# Reading a nanobody interface on FliS, swap by swap

The starting design is a 113-residue nanobody modelled against a largely helical face of FliS, a flagellar export chaperone from Microbacteriaceae.

Target: MPTAAQTYRDNAILSASPSRLLTMLYDRLLLDLNTAKDALDAGDLAVADYRLTHAVDILSALAGSLRLDVWNAAESLLGLYIYVSNALIHCRVTRDVTLVIEAVALLEPLRQAWHQAADSLSAGTSWEVDAADDNSEVVAIA

Starting nanobody: QVQLVESGGGLVQPGRSLRLSCAASGYDIKLKVVAWYRQAPGKQRELVASIVLDDIIDYADSVKGRFTISRDNGKNTVYLQMNSLKPEDTAVYYCNVIWRDYWGQGTQVTVSS

Numbering runs sequentially along each chain, with no antibody scheme. The nanobody's CDR2 loop lies against the target's Leu25, His54, Asp57 and Ile58, and forms salt bridges with its Arg20 and Arg28. CDR1 also meets FliS Asp57, CDR3 rests near FliS Pro18 and Ser65, and the framework touches FliS Ser15 and Ser17.

All structures and outcomes here are model predictions, untested by experiment. Each round alters the nanobody and compares it with the reference, the best design up to that point.

## Round 1: Ile56Tyr

Problem: Is Ile56Tyr predicted to impair binding?

Solution: Yes, severely. In CDR2, Ile56 nestles against the target's Leu25, Arg28 and Ile58. With tyrosine, the model cannot place the nanobody reliably, perhaps because the ring is too large for that space. Ile56 stays.

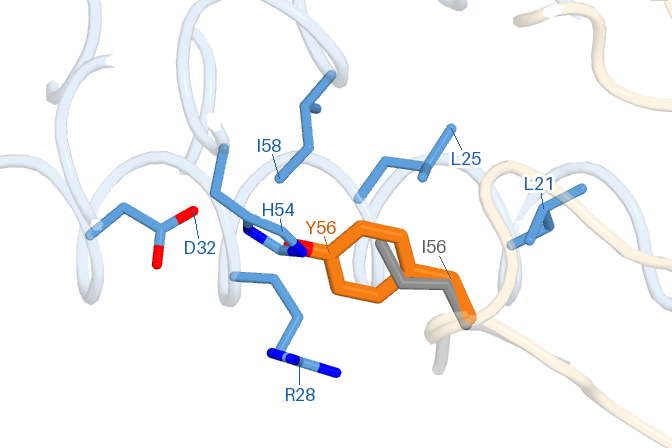
Ile56Tyr laid onto the earlier pose near FliS Leu25, Arg28 and Ile58, with the old side chain gray, the new one orange and target residues blue. Throughout, dashed lines are the polar contacts of just the one model drawn; the text counts only contacts that most of the models share.

## Round 2: Arg100His

Problem: If I introduce Arg100His, does predicted binding go down?

Solution: No, it holds about steady. Arg100 in CDR3 only grazes the target's Gly64 and Arg67. Histidine hydrogen-bonds to the Gly64 backbone and sits against Gly64 and Ser65, but these contacts bring no clear gain. The reference keeps arginine.

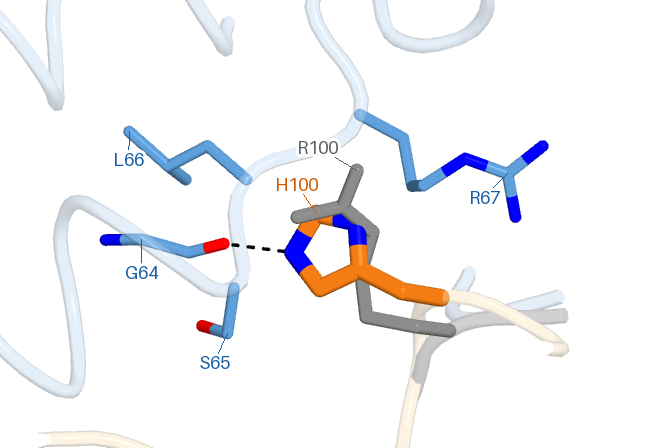
Arg100His beside FliS Gly64, Ser65, Leu66 and Arg67.

## Round 3: Asp58Trp

Problem: I only have budget for variants predicted to improve binding. Does Asp58Trp qualify?

Solution: It doesn't; predicted binding goes down. The nanobody's Asp58, in CDR2, lies against the target's Met24 and Arg20, forming a salt bridge with the latter. Tryptophan leaves no dependable pose, plausibly because it removes the charge while adding bulk. Asp58 stays.

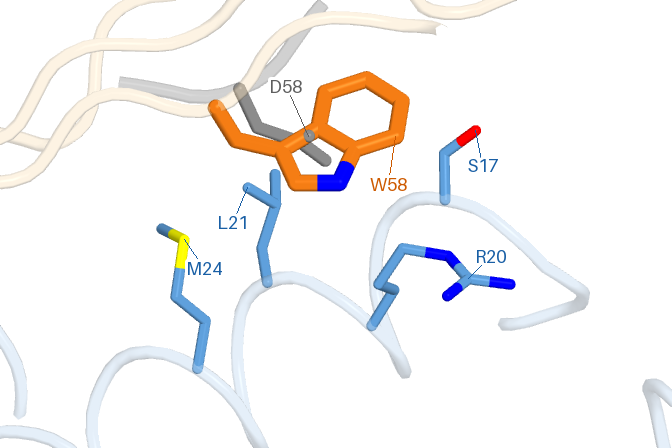
Asp58Trp near FliS Ser17, Arg20, Leu21 and Met24.

## Round 4: Asp55Tyr

Problem: Does Asp55Tyr impair modelled binding?

Solution: Yes, badly. Asp55 in CDR2 makes a salt bridge with the target's Arg28 and a hydrogen bond to its His54. The tyrosine variant has no convincing placement and is dropped. Either the lost charge or the added size could be responsible.

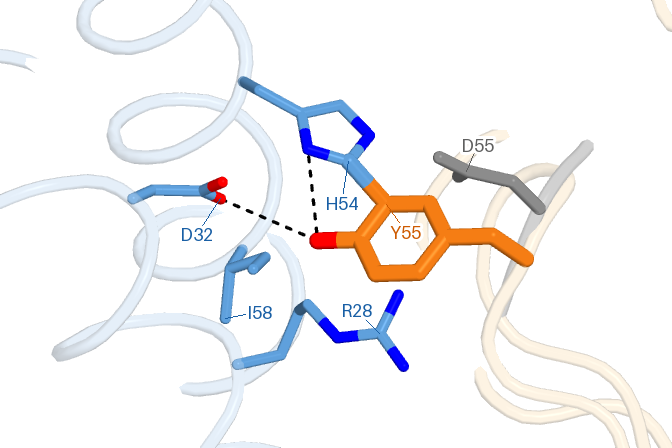
Asp55Tyr near FliS Arg28, Asp32, His54 and Ile58.

## Round 5: Leu53Met

Problem: So if I introduce Leu53Met, does computed binding fall?

Solution: No, it is essentially level. Leu53 in CDR2 leans on the target's His54 and Asp57. Methionine keeps both and also reaches FliS Ile58, suggesting that either nonpolar side chain suits the spot. Leucine remains.

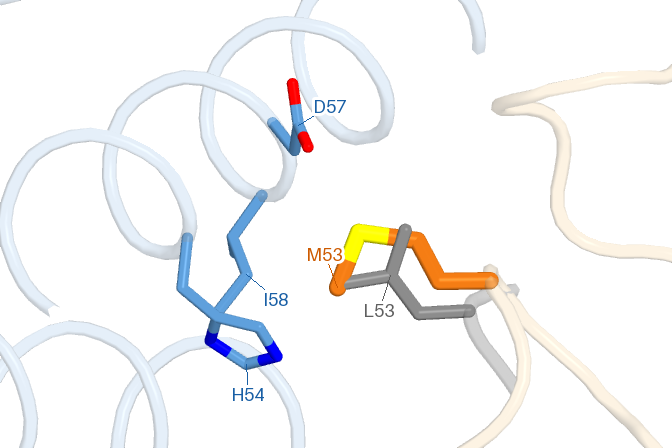
Leu53Met beside FliS His54, Asp57 and Ile58.

## Round 6: Trp99Leu

Problem: My budget covers only predicted improvements. Does Trp99Leu qualify?

Solution: It doesn't; modelled binding drops. Trp99 in CDR3 spreads across the target's Pro18, Leu22, Ser65 and Ala142. Leucine yields no trustworthy pose, so hydrophobicity alone may fall short where an aromatic face can cover more surface. The swap is set aside.

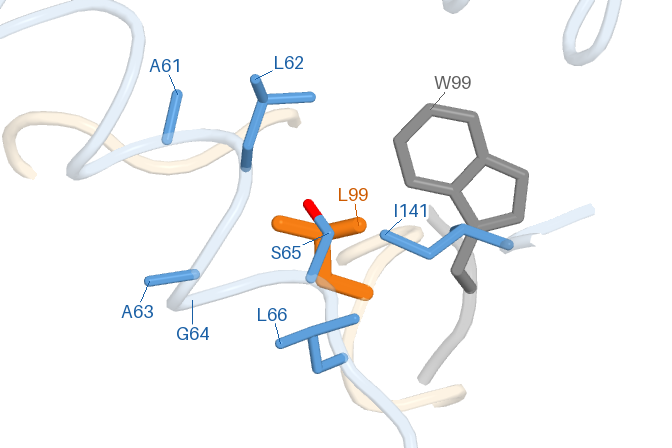
Trp99Leu laid onto the earlier pose, near FliS Ala61 through Leu66 and Ile141.

## Round 7: Asp55Ser

Problem: Is Asp55Ser expected to impair binding?

Solution: Yes, heavily. Serine is small and can hydrogen-bond, but it cannot replace the salt bridge to the target's Arg28, and again no reliable pose emerges. With both a large and a small neutral residue faring poorly, the negative charge looks important. Asp55 stays.

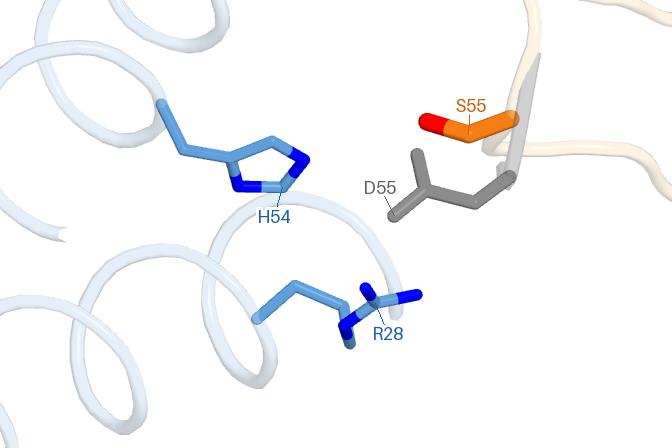
Asp55Ser laid onto the earlier pose beside FliS Arg28 and His54.

## Round 8: Val33Ile

Problem: If I make Val33Ile, does predicted binding go down?

Solution: No, it goes up. Val33 in CDR1 only skims the target's Leu21, Leu25 and Ala61. Isoleucine, one carbon larger, settles against Leu21 and Ala61, probably filling a hydrophobic gap. This variant becomes the reference.

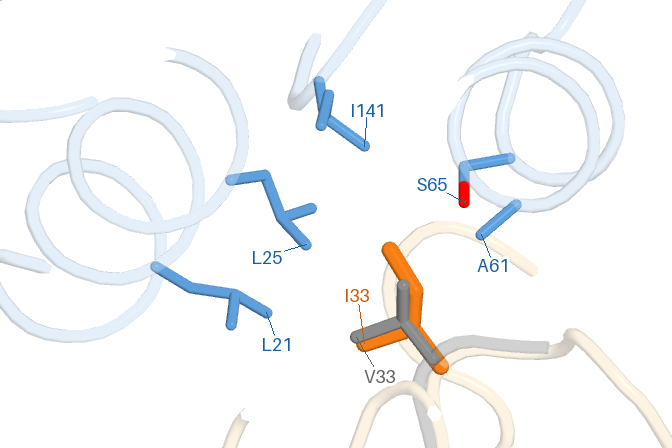
Val33Ile near FliS Leu21, Leu25 and Ala61.

## Round 9: Asp28Thr/Ile98Thr/Trp99Phe

Problem: I can only afford variants predicted to bind better. Does Asp28Thr/Ile98Thr/Trp99Phe qualify?

Solution: It qualifies; predicted binding rises. Position 28 in CDR1 has no lasting target contact before or after. In CDR3, Thr98 loosens the hold that Ile98 has on FliS Leu21. Phe99 keeps tryptophan's current contacts with FliS Pro18 and Ser65 and adds Leu22 and Trp71.

That fits an aromatic preference at position 99, although no swap can be credited individually. All three enter the reference.

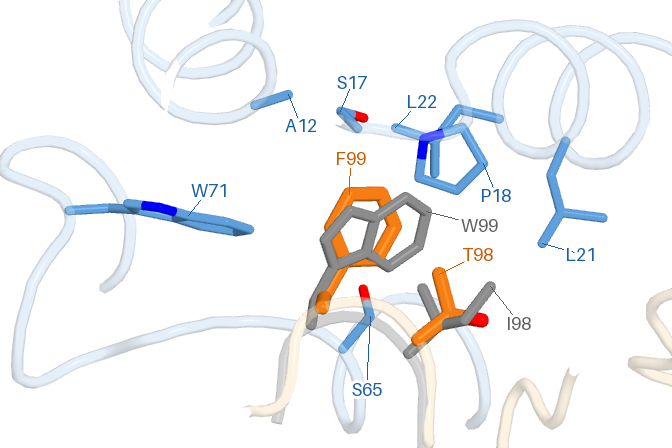
Trp99Phe and Ile98Thr near FliS Pro18, Leu21, Leu22, Ser65 and Trp71.

## Round 10: Leu31Ile

Problem: Does Leu31Ile impair binding in the model?

Solution: Yes, sharply. Leu31 in CDR1 rests on the target's Asp57, whereas isoleucine finds no stable contact. The pose shifts, bringing the nanobody's Lys32 onto FliS Ala61 and its Thr98 onto FliS Leu21, without making up the loss. Branching nearer the backbone may spoil the fit. Leu31 stays.

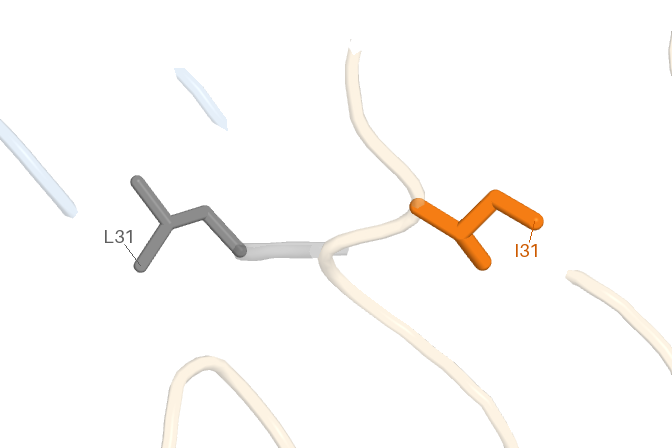
Leu31Ile with the old binder laid onto the new pose, and no target residue close enough to draw.

## Round 11: Tyr27Leu/Ile56Thr/Arg100Lys

Problem: So if I introduce Tyr27Leu/Ile56Thr/Arg100Lys, does predicted binding go down?

Solution: Yes, it drops steeply. In the reference, Tyr27 in CDR1 brushes the target's Gly64, and Ile56 sits against FliS Leu25, Arg28 and Ile58. Arg100 now hydrogen-bonds to the backbone of FliS Gly64 and Leu66 and lies against Arg67, despite their like charges.

The variant has no credible pose and is discarded. Smaller, more polar Thr56 is a suspect, but the effects cannot be separated.

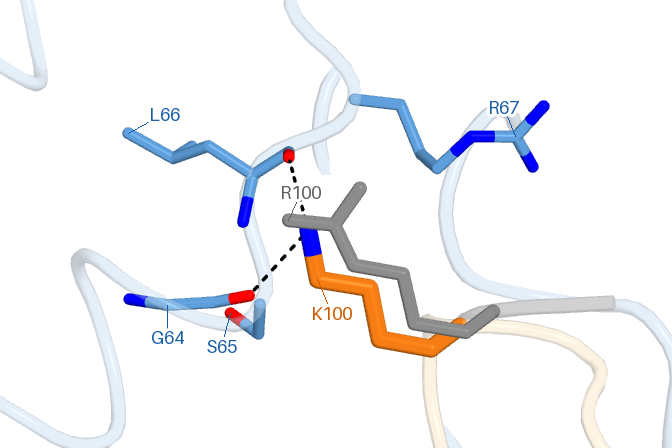
The Arg100Lys swap beside FliS Gly64, Ser65, Leu66 and Arg67.

## Round 12: Val52Ala

Problem: Only predicted gains fit my budget. Does Val52Ala qualify?

Solution: It does; computed binding goes up. Both valine and alanine at this CDR2 position touch the target's Leu25, and with alanine the neighbouring Leu53 also reaches FliS Ile58. Trimming the side chain may let the loop sit closer. Ala52 joins the reference.

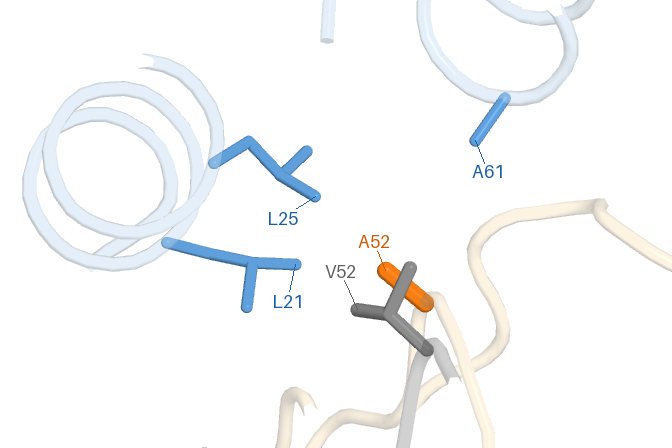
Val52Ala near FliS Leu21, Leu25 and Ala61.

## Round 13: Ser50Ile

Problem: Is Ser50Ile predicted to impair binding?

Solution: Yes, it is. Ser50 in CDR2 hardly meets the target's Leu21, while isoleucine presses against it. However, the nanobody's Ala52 loses FliS Leu25, and its Phe99 loses FliS Trp71. The extra bulk seems to prop the surfaces apart, so serine stays.

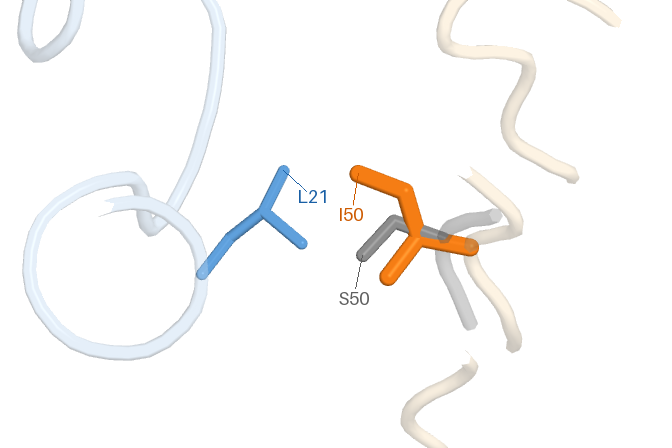
Ser50Ile beside FliS Leu21.

## Round 14: Ile33Ala

Problem: If I introduce Ile33Ala, does modelled binding fall?

Solution: Yes, a long way. Ile33 in CDR1 sits against the target's Leu21, and with alanine the model finds no reliable pose. Predictions favor isoleucine over both valine and alanine, suggesting that this space needs filling. Ile33 stays.

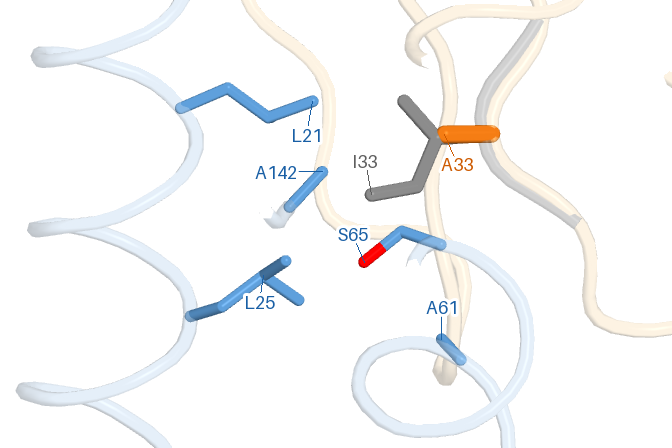
Ile33Ala laid onto the earlier pose near FliS Leu21, Leu25 and Ala61.

## Round 15: Lys32Gln/Ser50Ile/Arg100His

Problem: I only have budget for predicted improvements. Does Lys32Gln/Ser50Ile/Arg100His qualify?

Solution: It doesn't; predicted binding falls sharply. In CDR1, Gln32 weakens the contact Lys32 makes with the target's Gly64. Ile50 again presses on FliS Leu21. His100 keeps the backbone hydrogen bond to FliS Gly64 but gives up arginine's contacts with Leu66 and Arg67. Elsewhere, the nanobody's Leu47 loses FliS Ala16, and its Ala52 loses FliS Leu25.

Ser50Ile is unfavorable alone and probably contributes, but the other swaps' shares are unclear. The reference stands.

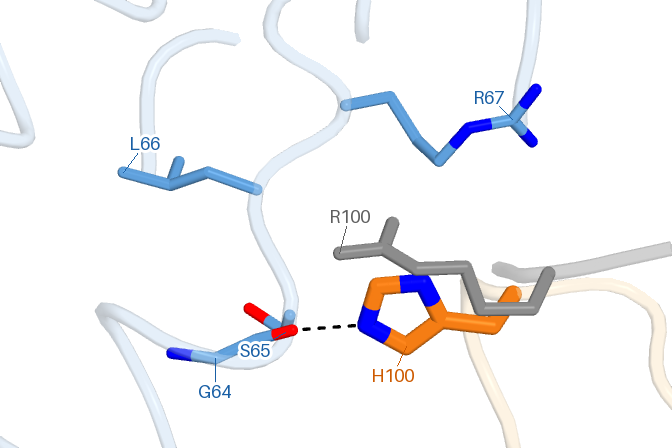
The Arg100His swap beside FliS Gly64, Ser65, Leu66 and Arg67.

## The resulting design

The best design comes from round 12 and carries Asp28Thr/Val33Ile/Val52Ala/Ile98Thr/Trp99Phe. It is predicted to bind far better than the start, with moderate confidence in the modelled interface.

Final nanobody: QVQLVESGGGLVQPGRSLRLSCAASGYTIKLKIVAWYRQAPGKQRELVASIALDDIIDYADSVKGRFTISRDNGKNTVYLQMNSLKPEDTAVYYCNVTFRDYWGQGTQVTVSS

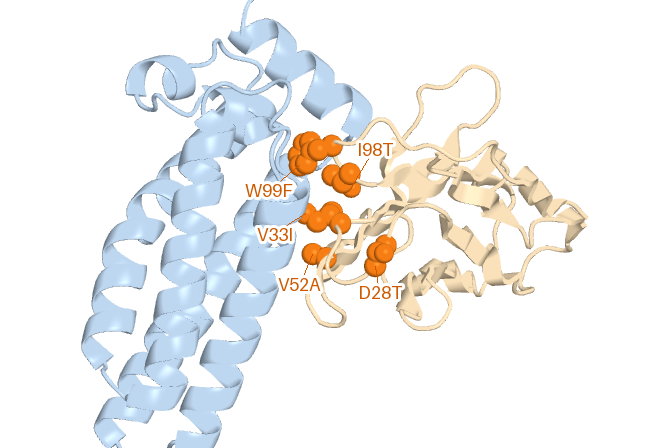
The final complex, with FliS pale blue, the nanobody pale orange and side chains that differ from the start as orange spheres.

## What FliS wants from a binder

The predictions favor aspartates at nanobody positions 55 and 58, paired with the target's Arg28 and Arg20. Between them, Ile56 fits against FliS Leu25, Arg28 and Ile58. Neutral replacements for either aspartate, or tyrosine at 56, are best avoided.

Around the target's Leu21 and Leu25, size appears decisive: the model prefers isoleucine at nanobody position 33, but small residues at 50 and 52. Position 31 favors leucine over isoleucine beside FliS Asp57, while position 53 accepts leucine or methionine.

In CDR3, the predictions favor an aromatic ring over leucine at position 99, facing the target's Pro18 and Trp71. Arg100 reaches the FliS backbone at Gly64 and Leu66, though histidine does about as well in the starting design. Throughout, be wary of added bulk that gains a local contact while pushing other parts of the interface away.